The target is Survivin from Oppiidae, possibly a single domain of the protein: MCESISMMDVIGGKDKHMISEENRLKSFMDWPFSSGQCTRHTVSASGFYHCNMSGERDGVRCFCCFKELDGWDETDVPLVEHKRNNNCYFANLGKSQSKLTIKEFLKVMEEREVNLMNKRIEAMIEMEKKTATDLGLNEDDN

The starting design is a 65-residue minibinder: SLEEALEEFAAAFEEYLSDPDADPGSESSRRVMTVARRALALMDENDTRPPEPFDEILREAARRR

Predicted structure:
């Protein structure tokens, strides 16, 4: 049974196969648009995989920068939305997987690792805050 | 050599993808990143070599999944 990949799953390494564009494409079950500029093929080529639960949502996440988007419209251009207010090395290349050079691919791997470590640090900080609250050590929530 | 580093990366990457216990701190994750950085350090800034060996690894991984 295929389940959504949560951010906690990502931190645990469970989305590593989404480095493959073909695997990103396979993650799109019940994608609402089959024509236009916003299809499962164009969304997956721009770095996104499907990450919502039960297939009701059109939520996606980038394998490289972990940007999450939903609320897609048939006329959206996935790469434009990927770059909007964002600085993702993969998105800035503007290339699907098969067009990458070896150097570009290795740089994407490095960028993903940095971004993943940042997400892991954020999660650890949040767990420390939750533990302190549970033990009554947190002074106040502001 | 660069060719040796790229062959080592391909092997490390395949192992990383196949490791069911891989996480950011795992041995397979650390090895693949160490080899990737070594390969990058050996590459000319203008290297435009296509990723055909890595495409093969990615295609095989997709087939097995």
């Amino acid at each position: 049974m295929c389940e959504s990949i949560s951010m906690m799953d990502v931190i645990g390494g469970k989305d590593k196969h989404m480095i493959s564009e073909e695997n990103r494409l396979k993650s799109f079950m019940d994608w609402p648009f089959s024509s236009g500029q916003c299809t499962r093929h164009t969304v997956s080529a721009s770095g996104f995989y499907h990450c919502n639960m039960s297939g009701e949502r059109d939520g996606v996440r980038c394998f490289c920068c972990f940007k999450e988007l939903d609320g897609w419209d048939e006329t959206d251009v996935p790469l434009v939305e990927h770059k909007r207010n964002n600085n993702c090395y993969f998105a800035n290349l503007g290339k699907s997987q098969s067009k990458l050079t070896i150097k570009e691919f290795l740089k994407v791997m490095e960028e993903r690792e940095v971004n993943l470590m940042n997400k892991r640090i954020e999660a650890m900080i949040e767990m420390e805050k939750k533990t302190a609250t549970d033990l009554g050590l947190n002074e106040d929530d502001n | 050599s660069l060719e040796e580093a790229l062959e080592e990366f391909a092997a490390a990457f395949e192992e990383y993808l196949s490791d069911p216990d891989a996480d950011p701190g795992s041995e397979s994750s650390r090895r693949v990143m160490t080899v990737a950085r070594r390969a990058l350090a050996l590459m000319d800034e203008n290297d435009t070599r296509p990723p055909e060996p890595f495409d093969e690894i990615l295609r095989e991984a997709a087939r097995r999944r």

The site is mostly helical. One target helix presents a hydrophobic strip of I102, F105, L106, M109 and L116, bordered by the charged K103, K107, E110, E113 and R120. Next to it lies a stretch near the target's N terminus that includes K16, H17, I19 and S20. The binder covers this surface with three helices and their adjoining loops.

All structures and binding effects here are computed, not measured. Each step makes one or two mutations in the best design so far, called the template, and is compared with it.

## Step 1: positions 22 and 40

What happens with A to M at position 22, in a loop, and L to K at position 40, in helix 2? The variant ranks lower than the starting design.

M22 keeps the alanine's contact with the target's K16 and also reaches K14 and H17. K40 still lies against the target's L106 and K107, but trades K103 for E110. The pose shifts, and the binder's L17 loses its packing. A charged side chain may be a poor neighbour for the greasy L106, though either mutation could be responsible.

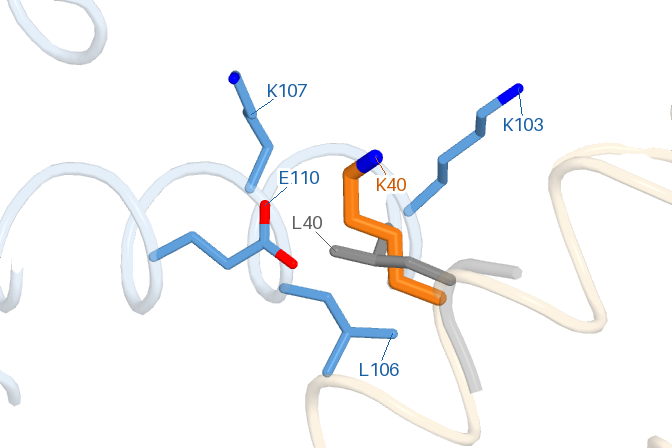
L to K at position 40 near the target's K103, L106, K107 and E110, with the old side chain in gray, the new one in orange and target residues in blue. Each close-up shows one of several predicted models, with close polar atoms joined by dashes; the text counts only contacts that most of the models share.

## Step 2: positions 6 and 58

How does the design respond to L to A at position 6 and L to G at position 58? Predicted affinity is far lower.

In the template, L6 in helix 1 rests on the target's I102, while L58 in helix 3 meets S20, Q97 and F105. The variant cannot be placed reliably on the target, so its contacts are unknown. Both mutations remove hydrophobic surface, and glycine may also loosen helix 3.

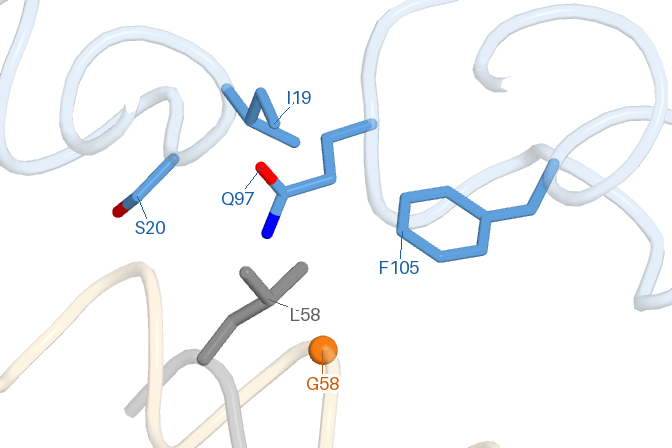
L to G at position 58, with the variant laid onto the template's pose beside the target's I19, S20, Q97 and F105.

## Step 3: position 48

What does T to L at position 48, in a loop, do on its own? It is expected to hurt a great deal.

T48 only grazes the target's T101, and L48 finds no stable partner. The larger change is next door: the binder's R49 loses both its packing and its backbone hydrogen bond with the target's I102, which now bonds to the binder's E52. The target's K103 likewise swaps a hydrogen bond with E45 for a salt bridge with D44. The threonine probably matters for the shape of the loop.

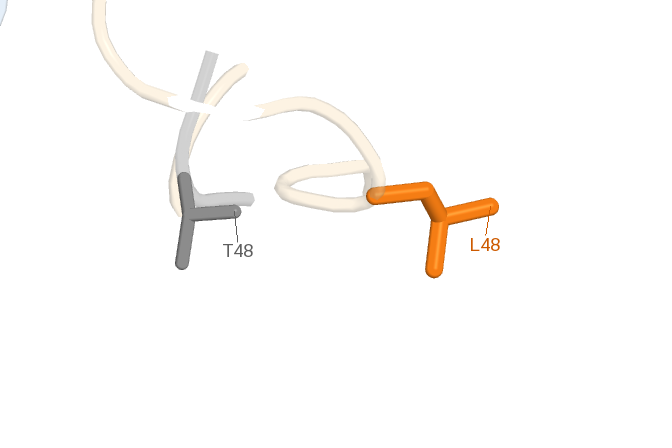
T to L at position 48, with the old binder laid onto the new pose.

## Step 4: positions 16 and 24

What about Y to Q at position 16, in helix 1, with P to D at position 24, in the following loop? The modelled interface deteriorates.

Q16 still touches the target's K16, but the backbone hydrogen bond is gone. P24 sits against the target's L116 and R120. D24 gives up R120 and forms salt bridges with K16 and R112, yet also comes close to the target's negatively charged D15 and E113. The pose shifts too. Repulsion and the loss of an aromatic ring may outweigh the new charge pairs.

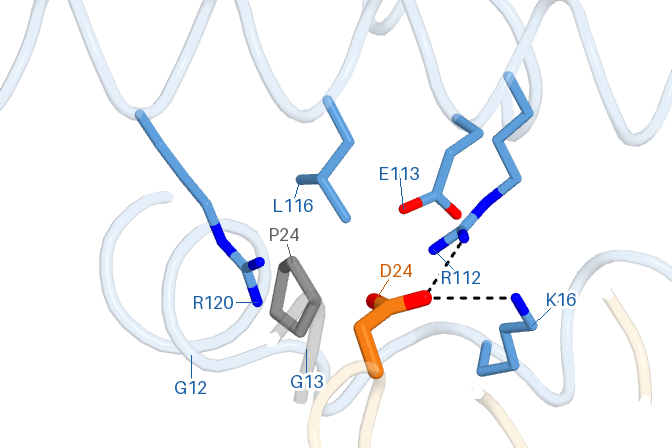
P to D at position 24 among target residues including K16, R112, E113, L116 and R120.

## Step 5: position 51

What is the effect of P to F at position 51, in the loop before helix 3? The mutation is predicted to be beneficial, and this variant becomes the template.

The proline lies along the target's L100, T101 and I102. The phenylalanine instead reaches Q97, L100 and F105, and its backbone forms a hydrogen bond with that of L100. Unlike proline, it offers both a large ring and a backbone NH, which plausibly suit this hydrophobic corner. Some packing is lost elsewhere, including between the binder's F54 and the target's F105.

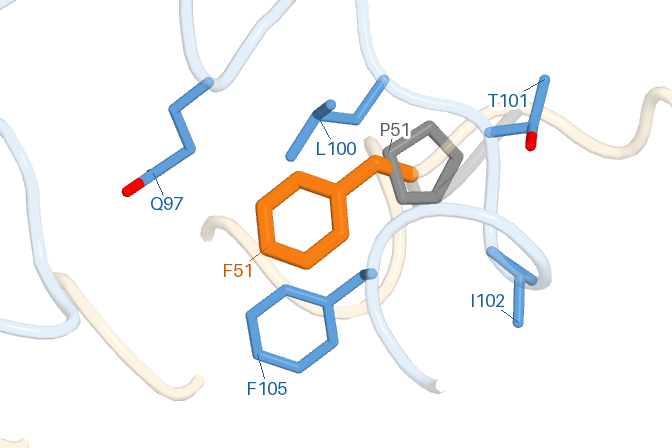
P to F at position 51 with the target's Q97, L100, T101, I102 and F105.

## Step 6: positions 18 and 33

Where do S to L at position 18 and M to L at position 33 leave the design? It ranks about the same, so the template stays.

Position 18, in helix 1, only brushes the target's K16 with either residue. In helix 2, L33 keeps the methionine's contacts with the target's E110 and E113 but misses M109. The binder's Y16 picks up M109 and forms hydrogen bonds to the target's R112 and E113, which may compensate.

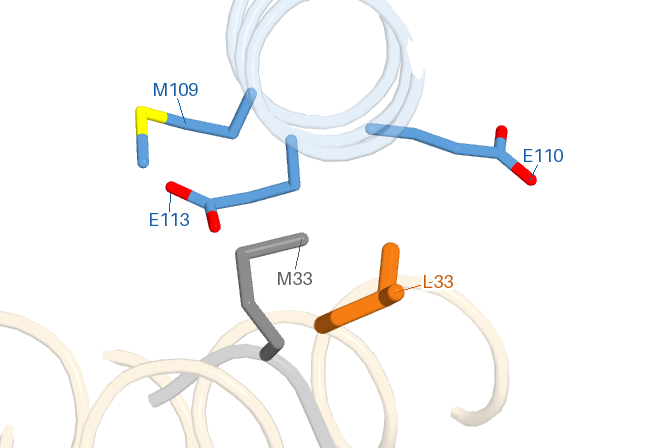
M to L at position 33 beside the target's M109, E110 and E113.

## Step 7: positions 37 and 62

What follows from R to A at position 37, in helix 2, and A to S at position 62, in helix 3? The pair is predicted to be neutral and is not kept.

Removing R37 breaks a salt bridge with the target's E110, while S62 turns a glancing contact with the target's N23 into a hydrogen bond. The effects may cancel, or both may be small, as is common for polar contacts that compete with water.

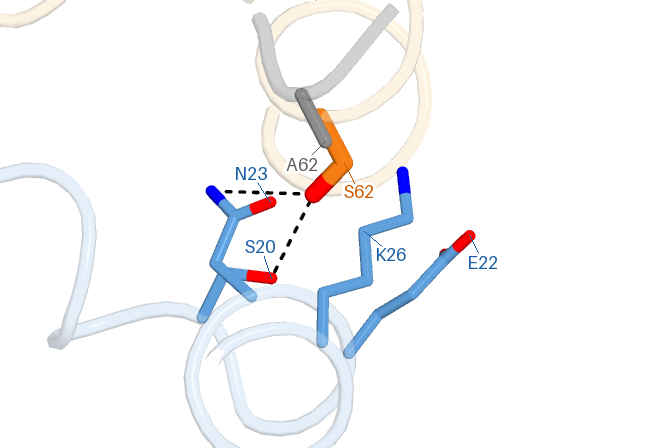
A to S at position 62 near the target's S20, E22, N23 and K26.

## Step 8: position 23

How does D to G at position 23 fare alone? Predicted affinity is essentially unchanged, and the template keeps its aspartate.

This loop residue leans on the target's G12, whereas glycine only skims G12 and G13. The binder's Y16 also gains a hydrogen bond to the target's R112. The aspartate side chain seems to contribute little in this template.

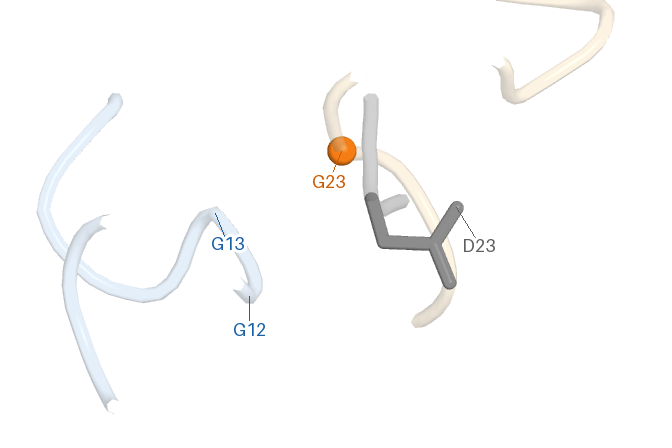
D to G at position 23 next to the target's G12 and G13.

## Step 9: positions 16 and 32

What comes of Y to W at position 16 together with V to M at position 32? The modelled interface improves, and both mutations enter the template.

W16 preserves the tyrosine's packing and backbone hydrogen bond with the target's K16, and its larger ring extends to I19 and M109. In helix 2, V32 has no lasting contact, but the longer M32 also reaches the target's M109, which the binder's F13 now leaves. Fuller hydrophobic coverage is a likely explanation, although the share of each mutation is unknown.

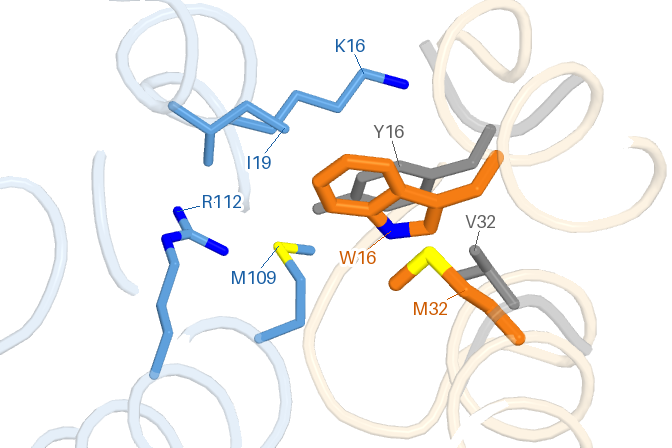
Y to W at position 16 and V to M at position 32 with the target's K16, I19, M109 and R112.

## Step 10: positions 50 and 58

How do P to T at position 50 and L to F at position 58 compare with the template? They rank lower and are dropped.

Local contacts do not explain this. Position 50 stays at the fringe of the target's L100, T101 and I102, and F58 meets the target's I19 and S20 just as L58 does. Further away, the binder's D44 and E45 lose their backbone hydrogen bonds to the target's K103, and helix 1 rearranges its contacts, suggesting an indirect cost.

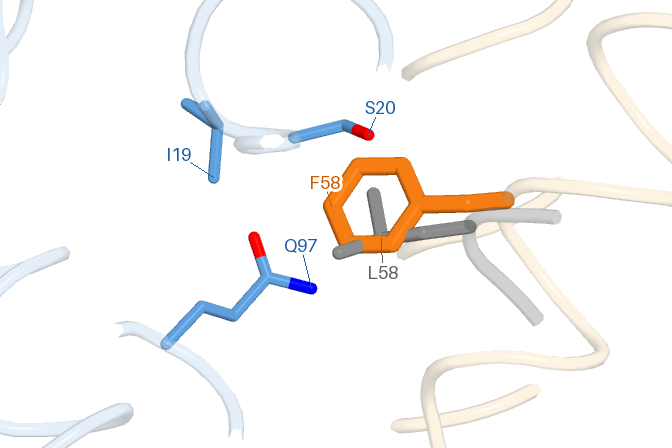
L to F at position 58 beside the target's I19, S20 and Q97.

## Step 11: positions 24 and 59

What happens with P to V at position 24 and R to A at position 59? Predicted affinity is higher, and both are carried forward.

V24 retains the proline's contact with the target's L116 and its backbone hydrogen bond to R120, and now nestles against M117 and R120 as well. A branched nonpolar side chain plausibly suits this end of the strip. In helix 3, A59 gives up only a faint contact with the target's E22. The valine makes the more visible difference, but neither mutation is tested alone.

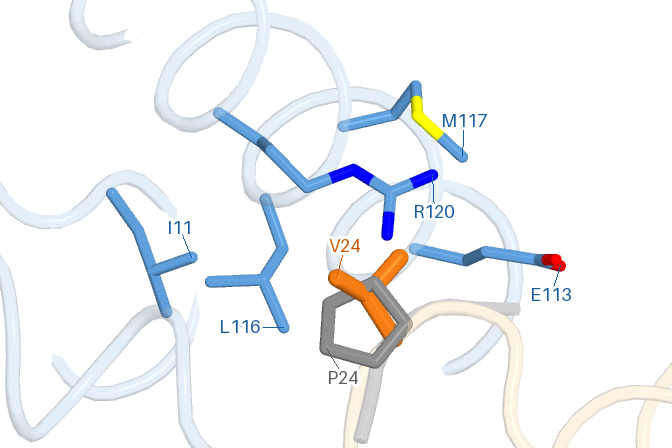
P to V at position 24 with the target's I11, E113, L116, M117 and R120.

## Step 12: positions 48 and 58

What if T to D at position 48 accompanies L to F at position 58? The combination is predicted to be deleterious.

D48, like the threonine, hardly engages the target's T101. F58 adds the target's Q97 and F105 to the leucine's contacts, but the binder's D55 loses its hydrogen bond to Q97. Both variants carrying F58 rank lower, so the ring may be too bulky here, although step 3 shows that position 48 is itself sensitive.

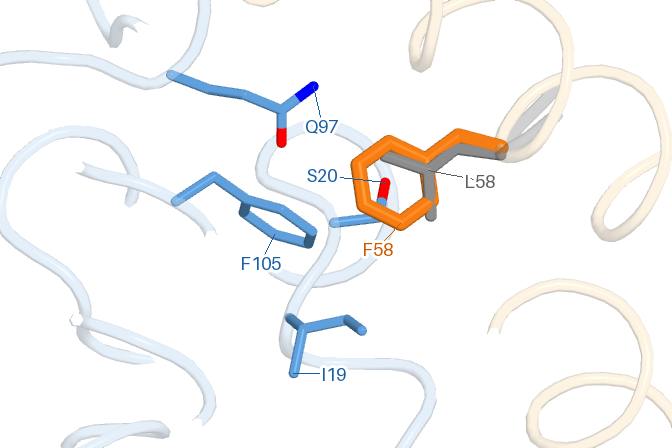
L to F at position 58 among the target's I19, S20, Q97 and F105.

## Step 13: positions 23 and 50

How does D to G at position 23 combine with P to T at position 50? Together they are expected to hurt.

G23 loosens the contact with the target's G12, while its neighbour V24 gains a backbone hydrogen bond to the target's I11. T50 remains peripheral, but the binder's D44 and E45 again lose their bonds to the target's K103. Because the glycine is neutral in an earlier template, suspicion falls on losing the proline, whose rigidity may steady its loop.

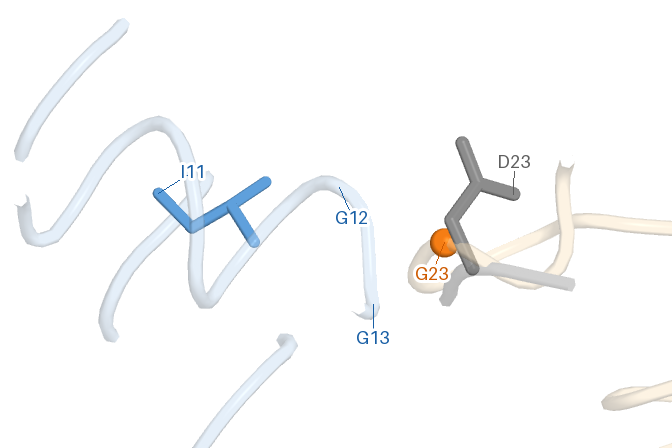
D to G at position 23 near the target's I11, G12 and G13.

## Step 14: positions 50 and 59

And P to T at position 50 with A to R at position 59, which restores the original arginine? This variant ranks below the template.

T50 makes the same marginal contacts as proline, and R59 just reaches the target's E22. The binder's A62 and R65 even gain hydrogen bonds, to the target's K26 and H17 respectively, so the contacts offer no clear reason. Still, all three variants with T50 rank lower.

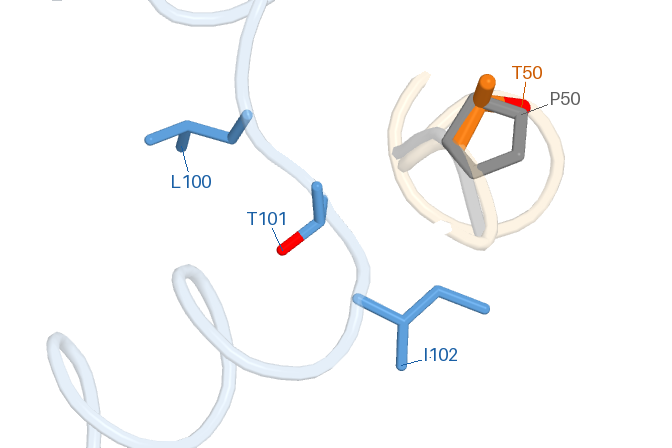
P to T at position 50 beside the target's L100, T101 and I102.

## Step 15: positions 9 and 19

What do F to I at position 9, in helix 1, and D to L at position 19, in the next loop, bring? The modelled interface deteriorates sharply.

F9 spans the target's F105 and L106, whereas I9 reaches only L106. Position 19 keeps its backbone hydrogen bond to the target's K16, but the binder's L17 loses its own, and the binder's D55 parts from the target's Q97. Removing a ring from the hydrophobic strip is the likelier cause, though the new leucine may contribute.

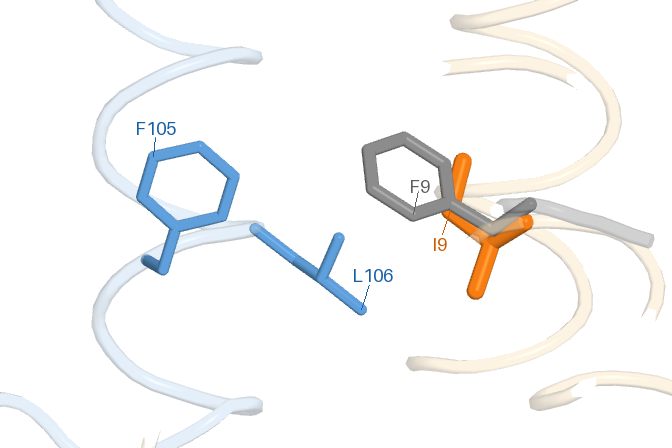
F to I at position 9 with the target's F105 and L106.

## Step 16: positions 39 and 59

What is the result of A to V at position 39, in helix 2, with A to R at position 59? Predicted affinity is lower, and the template stands.

V39 presses against the target's L106, which the alanine scarcely reaches, and R59 again grazes the target's E22. No lost contact accounts for the result. Valine may crowd the interface or suit the helix less well, or the arginine, shared with step 14, may be unfavorable.

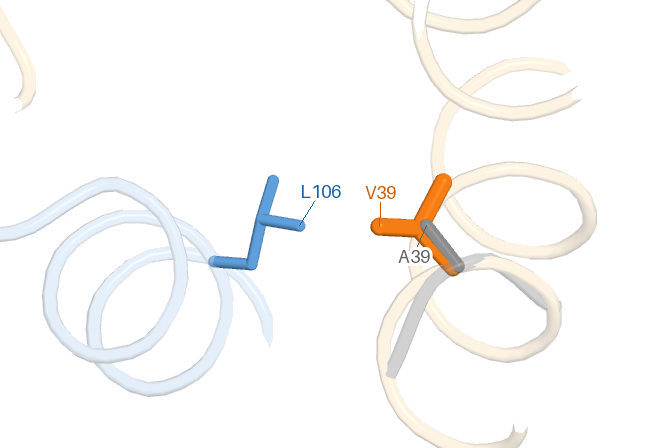
A to V at position 39 next to the target's L106.

## The final design

The best design overall is the template from step 11: SLEEALEEFAAAFEEWLSDPDADVGSESSRRMMTVARRALALMDENDTRPFEPFDEILAEAARRR

It carries Y to W at position 16, P to V at position 24, V to M at position 32, P to F at position 51 and R to A at position 59. It ranks far higher than the start, and its interface is predicted with confidence.

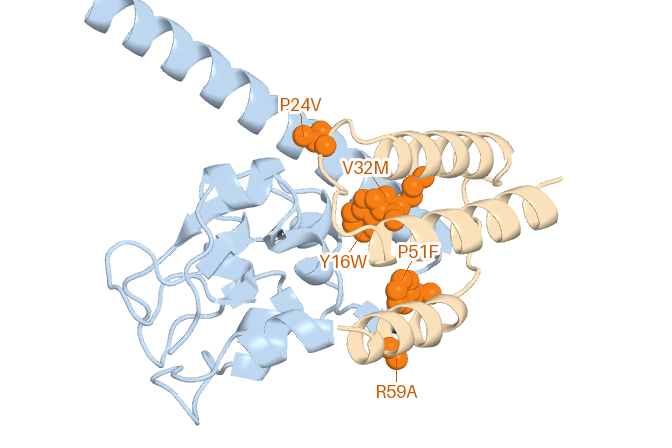
The final complex, with the target in pale blue, the binder in pale orange and the side chains that differ from the start as orange spheres.

## What this target wants

The predictions favor broad nonpolar coverage of the target's hydrophobic strip and nearby I19. The binder's aromatic F9, F13 and F51 gather around the target's F105, with F51 the only gain shown in isolation. W16, M32 and M33 cover the target's M109, L40 covers its L106, and V24 meets its L116 and M117. Leucine is favored at binder position 58, and alanine tentatively at 59.

They also favor keeping the binder's T48 and P50, which hardly contact the target but appear to shape a loop that makes backbone hydrogen bonds to its I102 and K103. Side-chain charge pairs seem to matter less, since the variant lacking the R37 salt bridge holds its rank.

The clearest thing to avoid is leaste-expected from contacts alone: leucine at binder position 48. Paired mutations also argue, less directly, against shrinking the hydrophobic residues at positions 6, 9 and 58, placing a ring at 58 or glutamine at 16, and introducing charge at 24 or 40.